Side-chain edits in a minibinder against a VWFA domain-containing protein

The site on this VWFA domain-containing protein poses a mixed chemical problem. Its helices present hydrophobic and charged side chains close together, and the neighbouring loops offer backbone groups that need hydrogen-bond partners once water is displaced. A 64-residue minibinder has to fit both kinds of surface.

Target sequence: MNYTIQASQRTPALIIYLIDISASMNMLMEGRRRIDVVYEAISLAIRQMVFRSTKGNRLTARYRIAILAYSDDVYDLLNGVKGIDEIAAIGSLPDLTPKRFSDSAKAFLQAERILQAELPGMQDCPAPLVCHMTDGVSTGDDPEPIAKRIMNMSVPDGNVLVENIFLSDRLLETPIQDPRRWKGLTHNTPLQDEHAVKLRNMSSVLPESYREMLFEADYQLGEGAIMMLPGTCAELVSIGFQMSAATPVR

Starting binder sequence: RAKFTRKELREFRALPLEEQRQILAAALSTGWFAEEAAELRKDPNFLKTGKSISEFFDTLFVRD

Co-folded model of the target and the binder:
Amino acid sequence: MNYTIQASQRTPALIIYLIDISASMNMLMEGRRRIDVVYEAISLAIRQMVFRSTKGNRLTARYRIAILAYSDDVYDLLNGVKGIDEIAAIGSLPDLTPKRFSDSAKAFLQAERILQAELPGMQDCPAPLVCHMTDGVSTGDDPEPIAKRIMNMSVPDGNVLVENIFLSDRLLETPIQDPRRWKGLTHNTPLQDEHAVKLRNMSSVLPESYREMLFEADYQLGEGAIMMLPGTCAELVSIGFQMSAATPVR
Amino acid sequence: RAKFTRKELREFRALPLEEQRQILAAALSTGWFAEEAAELRKDPNFLKTGKSISEFFDTLFVRD
Repeated sequence: MNYTIQASQRTPALIIYLIDISASMNMLMEGRRRIDVVYEAISLAIRQMVFRSTKGNRLTARYRIAILAYSDDVYDLLNGVKGIDEIAAIGSLPDLTPKRFSDSAKAFLQAERILQAELPGMQDCPAPLVCHMTDGVSTGDDPEPIAKRIMNMSVPDGNVLVENIFLSDRLLETPIQDPRRWKGLTHNTPLQDEHAVKLRNMSSVLPESYREMLFEADYQLGEGAIMMLPGTCAELVSIGFQMSAATPVR
Repeated sequence: RAKFTRKELREFRALPLEEQRQILAAALSTGWFAEEAAELRKDPNFLKTGKSISEFFDTLFVRD
């Protein structure tokens, strides 16, 4: 029943990206800086949304997006919430340059403010989604209470979804061998890292409609999967960003 | 590597060739696909033949 509204120009999907740009994002994964893997993955998700928004020879704004990079402060890369048609006109994302700190609570507060402003006009729209990408612990206040408030905000289509992409190779005891066959995390998956448990608490259950869209893209996430992915390789990071745009369009 | 649903792929491929061309040209005009198209744009038949349309589409969305 919930999470069934299809995104359209009149009823667009809202997606808010929270991107950790702390110093550790300079570390390598598969020979590439973490920040470069993330930049490519967000860019691929945007290209996918642009393509889904083309109809004949023109764009229809089926998605509205904000991108908040955070370190010691929050940097709004698009200067507000922008339609996919406006983002398409830019041609590429601003560069992401790692800084020092990782104050995710400030990013979640800004996302909450955006949602408070946007939700009154979104009663016929798909439930919004917050997609958080991080590789470490917060260096400021605890983000979990803020994420919980966000997850309790709603439109008739459902509660706001929160997804977490965690760039760590120590999240799971057994490495994921084939991302396309991976069934996902659940509440029953053992996690030893206190930070990983906190991120799981800040993650929504994957809606069936999103799971169905991902199945059609050859990803086999199981019933009860939560919206938390270990970003241990470029494909898993990309799946995470594709999940953020899994709302069907019309 | 972005993936589309099997339904989306079938629907795109079922369109008349001119409609496929128009959709890809609109996407290309955004600049978001410029790097992926750079080598293919050297072909004087780029987006003028079914082969070049299929080649561009496969570069963007269907990779193993």

All structures and binding effects described here are computed predictions, with none measured in a laboratory. Each mutant is built on the current lead, which at first is the starting binder, and compared with it.

Mutant 1. Phe57Tyr adds a hydroxyl to a ring in binder helix 4 that only grazes target Phe51. The variant is predicted to bind about the same as the current lead. Tyr57 rests more fully against Phe51, apparently without adding much, and the edit is not kept.

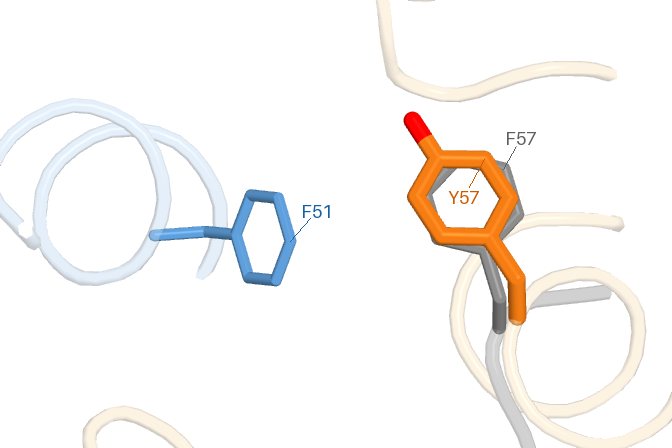
Phe57Tyr beside target Phe51, with the old side chain gray, the new one orange and target residues blue. These views use one predicted model apiece and draw its polar contacts as dashes; some don't hold up in repeat predictions, and the text doesn't count them.

Mutant 2. Gln22Tyr and Thr30Leu both alter binder helix 2, where Gln22 lies against target Gly56 and Thr30 against target Ala88. The binder bearing them is expected to engage the target far less tightly than the current lead. No reliable bound structure emerges, so the new contacts are unknown. Either larger side chain could crowd the interface, and both are dropped.

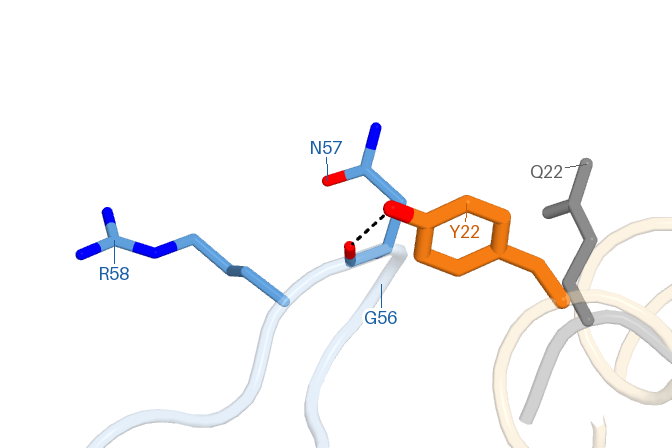
Gln22Tyr with target Gly56, Asn57 and Arg58.

Mutant 3. Phe33Tyr changes a binder loop residue touching target Arg47 and Val50, while Phe61Gly removes a helix 4 ring touching target Phe51. Edited this way, the binder is predicted to bind about as strongly as before. Tyr33 keeps both contacts and hydrogen-bonds to the Arg47 backbone, Gly61 makes no lasting contact, and binder Arg6 loses its salt bridge to target Glu216. Gains and losses may cancel, or all may be small. The lead is unchanged.

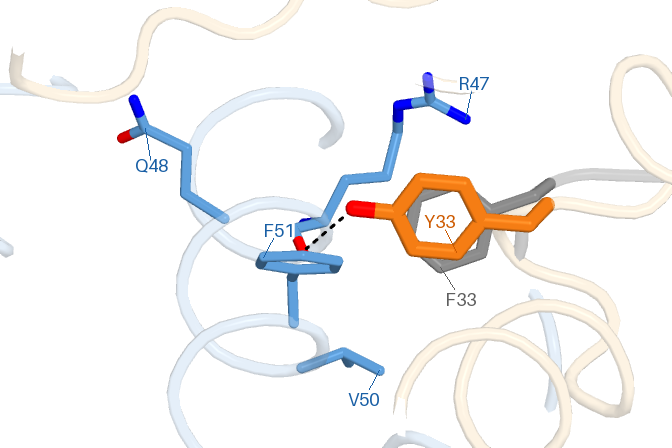
Phe33Tyr with target Arg47, Gln48, Val50 and Phe51.

Mutant 4. Arg1Trp replaces the binder's first residue, which brushes target Leu44. Against the current lead, computed binding is roughly equivalent. Trp1 spreads over target Glu40, Leu44, Ala234 and Ser238, and binder Lys3 no longer sits near the like charge of target Arg180. Contacts made by a possibly mobile chain end may be worth little, and the edit is set aside.

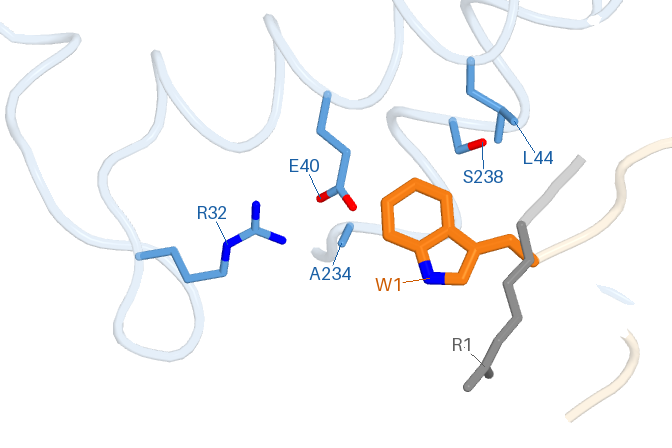
Arg1Trp with target Arg32, Glu40, Leu44, Ala234 and Ser238.

Mutant 5. Arg6Asn alters binder helix 1, where Arg6 forms salt bridges with target Glu216 and Asp218, leans on Glu216 and shares a backbone-to-backbone hydrogen bond with it. The edit is predicted to leave the binder about equally potent. Asn6 retains only the backbone bond, which suggests that the salt bridges contribute little net energy, as is common when water competes for the charges. Arg6 stays.

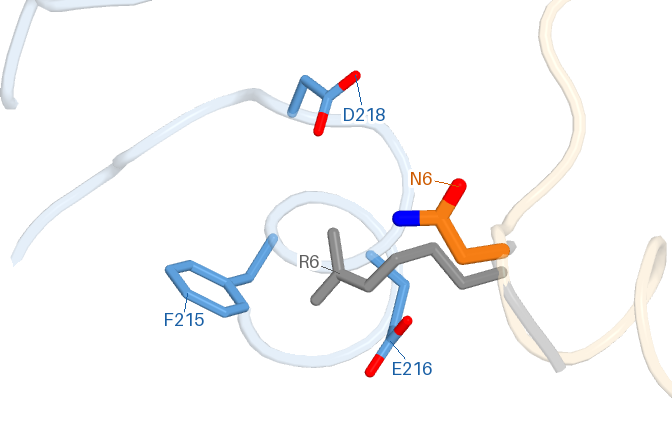
Arg6Asn with target Phe215, Glu216 and Asp218.

Mutant 6. Phe4Leu changes a residue in the binder's opening loop that lies against target Gln48, Phe51 and Arg52. The call on predicted binding is favorable. Leu4 touches only Phe51; elsewhere, binder Glu36 settles against target Arg47 and binder Leu24 loses contact with Phe51. The contacts alone do not explain the gain, though leucine may fit here with less strain than a rigid ring. This mutant becomes the current lead.

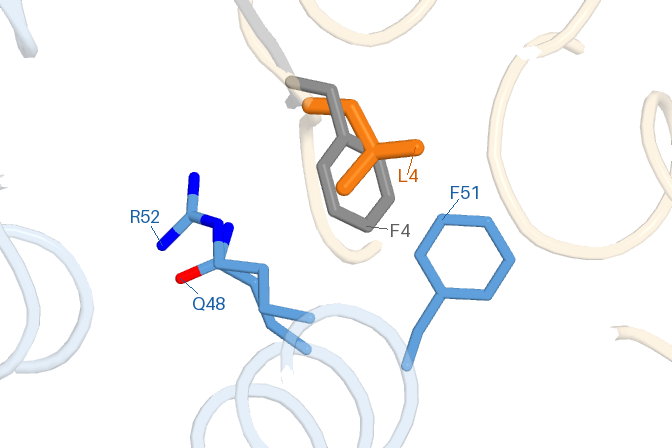
Phe4Leu with target Gln48, Phe51 and Arg52.

Mutant 7. Arg6Ile and Glu8Gln remove charges from binder helix 1. Arg6 holds target Glu216 and Asp218 and now also bonds to the target Phe215 backbone, while Glu8 lies against target Arg52 in a salt bridge. This variant is predicted to bind far worse, and its placement on the target is too uncertain to read contacts from. Since Arg6Asn is tolerated in the starting binder, losing the Glu8 charge or putting a branched isoleucine at the helix start are plausible causes, but neither is isolated. Both edits are discarded.

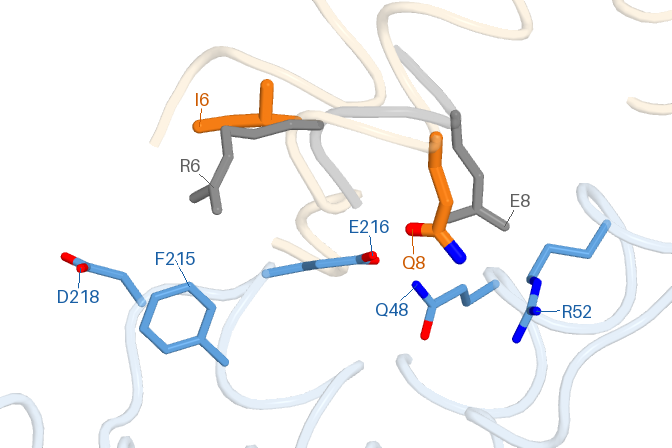
Arg6Ile and Glu8Gln with target Gln48, Arg52, Phe215, Glu216 and Asp218.

Mutant 8. Ile23Arg replaces a hydrophobic residue in binder helix 2 that contacts target Phe51 and Gly56. The binder bearing it is modelled as engaging the target far more tightly than the current lead. Arg23 lies along target Phe51 and Thr54 and hydrogen-bonds to both backbones and to the Thr54 side chain, while its own backbone bonds to that of Gly56. Binder Lys7 and Trp32 also gain backbone bonds to target Glu216 and Gly91, respectively, although some other contacts lapse. Arginine probably suits this spot because its hydrocarbon stem covers Phe51 while its tip supplies donors to nearby oxygens. The edit joins Phe4Leu in the lead.

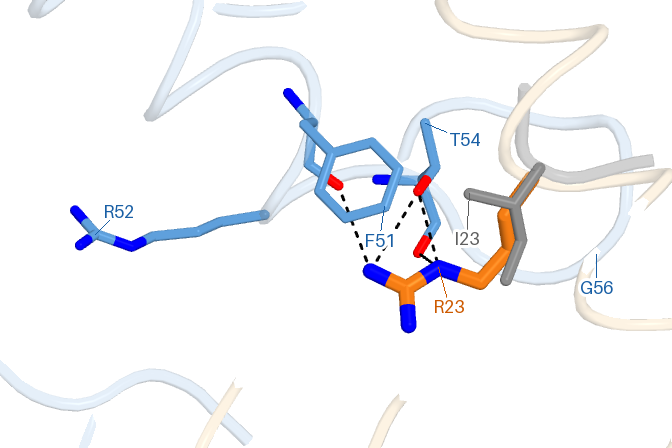
Ile23Arg with target Phe51, Arg52, Thr54 and Gly56.

Mutant 9. Arg1Ser shortens the binder's first residue, still in only glancing contact with target Leu44. With this edit, the binder is expected to bind about as strongly as the current lead. Ser1 has no persistent partner, consistent with a terminus that contributes little. The lead stays as it is.

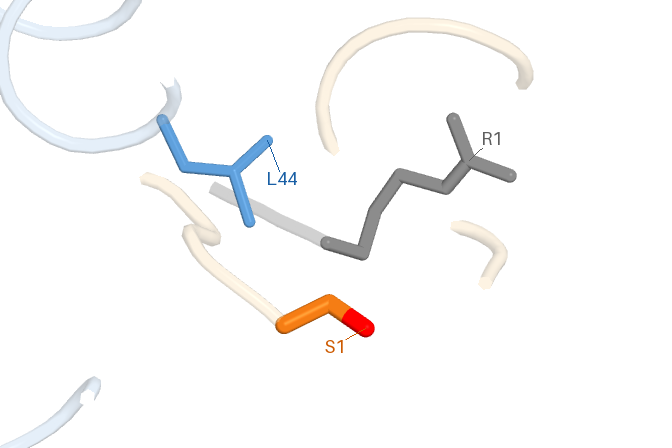
Arg1Ser with target Leu44.

Mutant 10. Gln22Phe changes the binder residue lying on target Gly56 and Asn57, and Gly31Glu changes a binder loop glycine that skims target Ala88 and Gly91. Against the current lead, computed binding is far worse. Phe22 keeps the same partners, Glu31 presses on Gly91, and binder Ala26 reaches target Thr54, but binder Trp32 loses its backbone bond to Gly91. The loop may need glycine's flexibility, or position 22 may reject an aromatic ring, which would also fit mutant 2. The effects cannot be separated, and neither edit is kept.

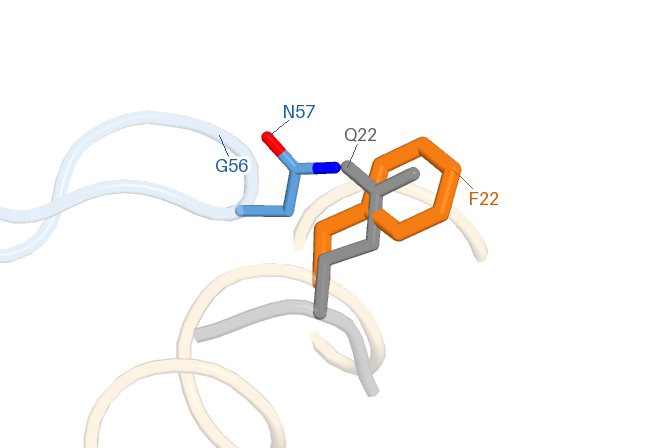
Gln22Phe with target Gly56 and Asn57.

Mutant 11. Arg23Ala cuts back the binder residue that hydrogen-bonds to target Phe51, Thr54 and Gly56. The edit is predicted to make the binder less potent than the current lead. Ala23 scarcely reaches those residues and the hydrogen bonds disappear, supporting the inference that length and polar donors matter here. Arg23 is retained.

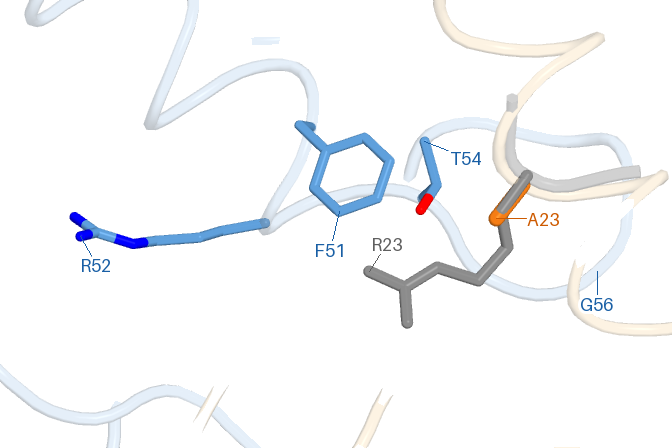
Arg23Ala with target Phe51, Arg52, Thr54 and Gly56.

Mutant 12. Arg1Ser is paired with Ala27Val in binder helix 2. Arg1 lightly touches target Leu44, and Ala27 is at the edge of contact with target Phe51 and Thr54. The predicted effect on binding is favorable. Ser1 only grazes Leu44, whereas Val27 sits against Phe51. Binder Arg23 loses its bond to the Thr54 backbone, and binder Trp32 trades packing on target Ile87 and a bond to target Gly91 for a bond to the target Ala88 backbone. Because Arg1Ser alone is neutral on the same lead, valine's added hydrophobic bulk is the likely source of the gain. Both edits enter the lead.

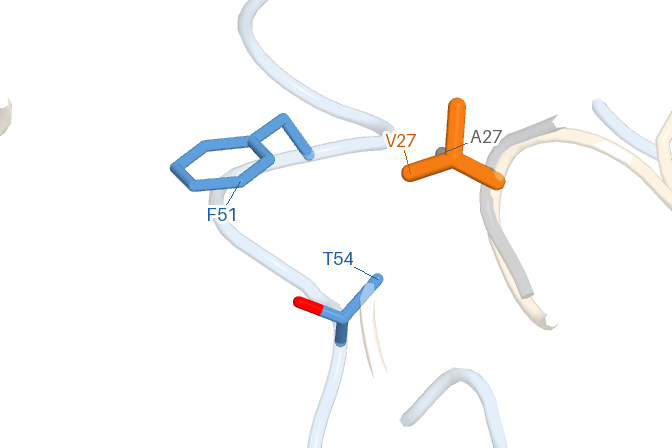
Ala27Val with target Phe51 and Thr54.

Mutant 13. Phe56Ala removes a ring in binder helix 4 that has no stable contact with the target. The variant is predicted to bind about the same. Ala56 makes no lasting contact either, and the changes around binder Trp32 and Phe33 are small. The position seems to lie outside the interface, though it could still matter for folding. The edit is not carried forward.

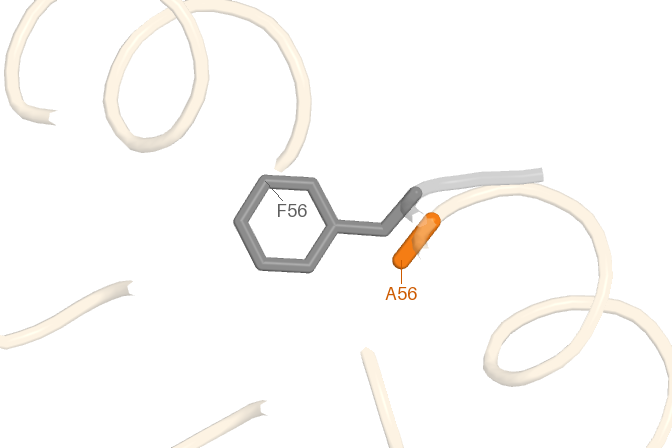
Phe56Ala, with no target residue near enough to be drawn.

Mutant 14. Leu4Lys puts a charge where the binder's leucine rests on target Phe51. The binder bearing it is expected to engage the target far less tightly than the current lead. The binder shifts on the target, leaving Lys4 only faintly touching target Phe215, Glu216 and Asp218. Binder Lys3 loses its backbone bond to target Gln48, binder Thr5 leaves target Met213 and Glu216, and binder Arg6 approaches the like-charged target Arg52. Binder Leu9 now meets Phe51, evidently without compensating. The cost of burying a charge beside Phe51 and Arg52 probably drives the rearrangement, and Leu4 stays.

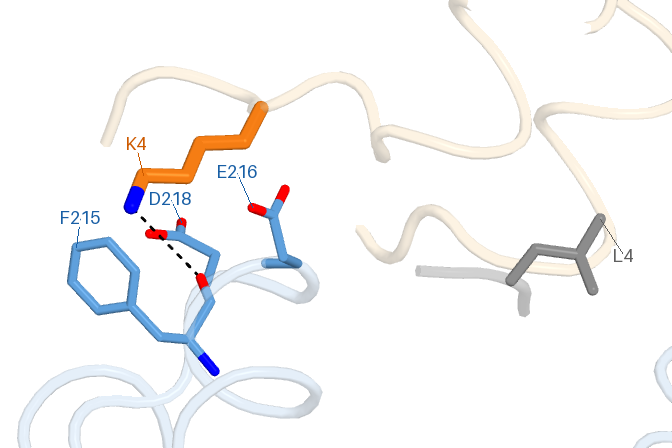
Leu4Lys with target Phe215, Glu216 and Asp218, the old binder overlaid on the new pose.

Mutant 15. Arg23His alters the binder's link to target Phe51, Thr54 and Gly56, while Glu36Tyr replaces a helix 3 residue that forms a salt bridge with target Arg47. With these edits, the binder is predicted to bind less strongly. His23 still touches Phe51 and Thr54 and bonds to the Phe51 backbone, but the bonds to Thr54 and Gly56 are gone. Tyr36 lies against Arg47 and hydrogen-bonds to it without pairing its charge. Either loss could explain the decline, and the lead is unchanged.

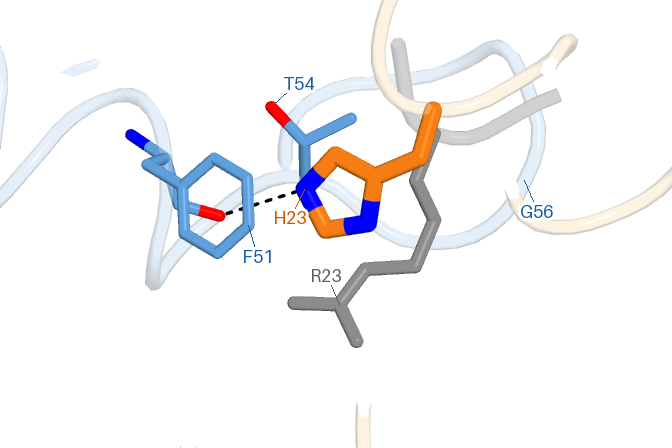
Arg23His with target Phe51, Thr54 and Gly56.

The best design overall is mutant 12, which carries Arg1Ser, Phe4Leu, Ile23Arg and Ala27Val. It is predicted to bind far better than the starting binder, and its interface is modelled with confidence.

Final binder sequence: SAKLTRKELREFRALPLEEQRQRLAAVLSTGWFAEEAAELRKDPNFLKTGKSISEFFDTLFVRD

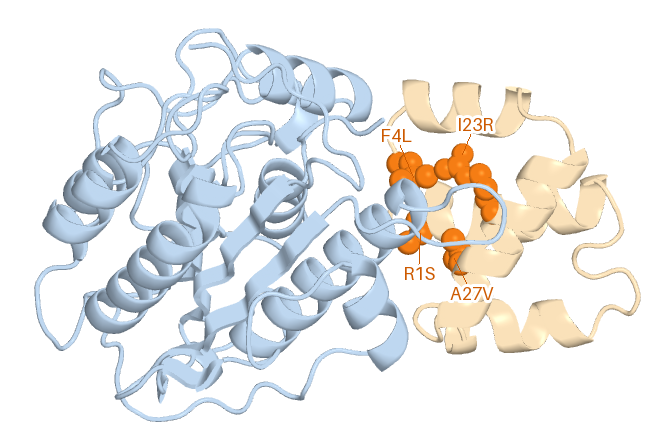
The whole final complex, with the target pale blue, the binder pale orange and the side chains that differ from the start as orange spheres.

The predictions favor a binder that surrounds target Phe51 with well-fitted hydrophobic groups: leucine at binder position 4 and valine at 27, alongside the binder's Phe12, Phe57 and Phe61. At binder position 23 they favor arginine, which can both cover Phe51 and hydrogen-bond to its backbone and to target Thr54. The favored design also lays binder Trp32 across the target patch around Ile46, Arg47, Ala88 and Gly91, and pairs binder Glu8 and Glu36 with target Arg52 and Arg47, respectively, although no single edit tests these binder residues.

Predicted binding changes little with the substitutions tried at binder positions 1, 56 and 57, or with asparagine at 6. The predictions argue against lysine at 4 and against alanine or isoleucine at 23. On the less direct evidence of paired edits, they also advise caution with aromatic rings at 22, larger residues at 30 and 31, isoleucine at 6, histidine at 23, and removal of the acids that face the target's arginines.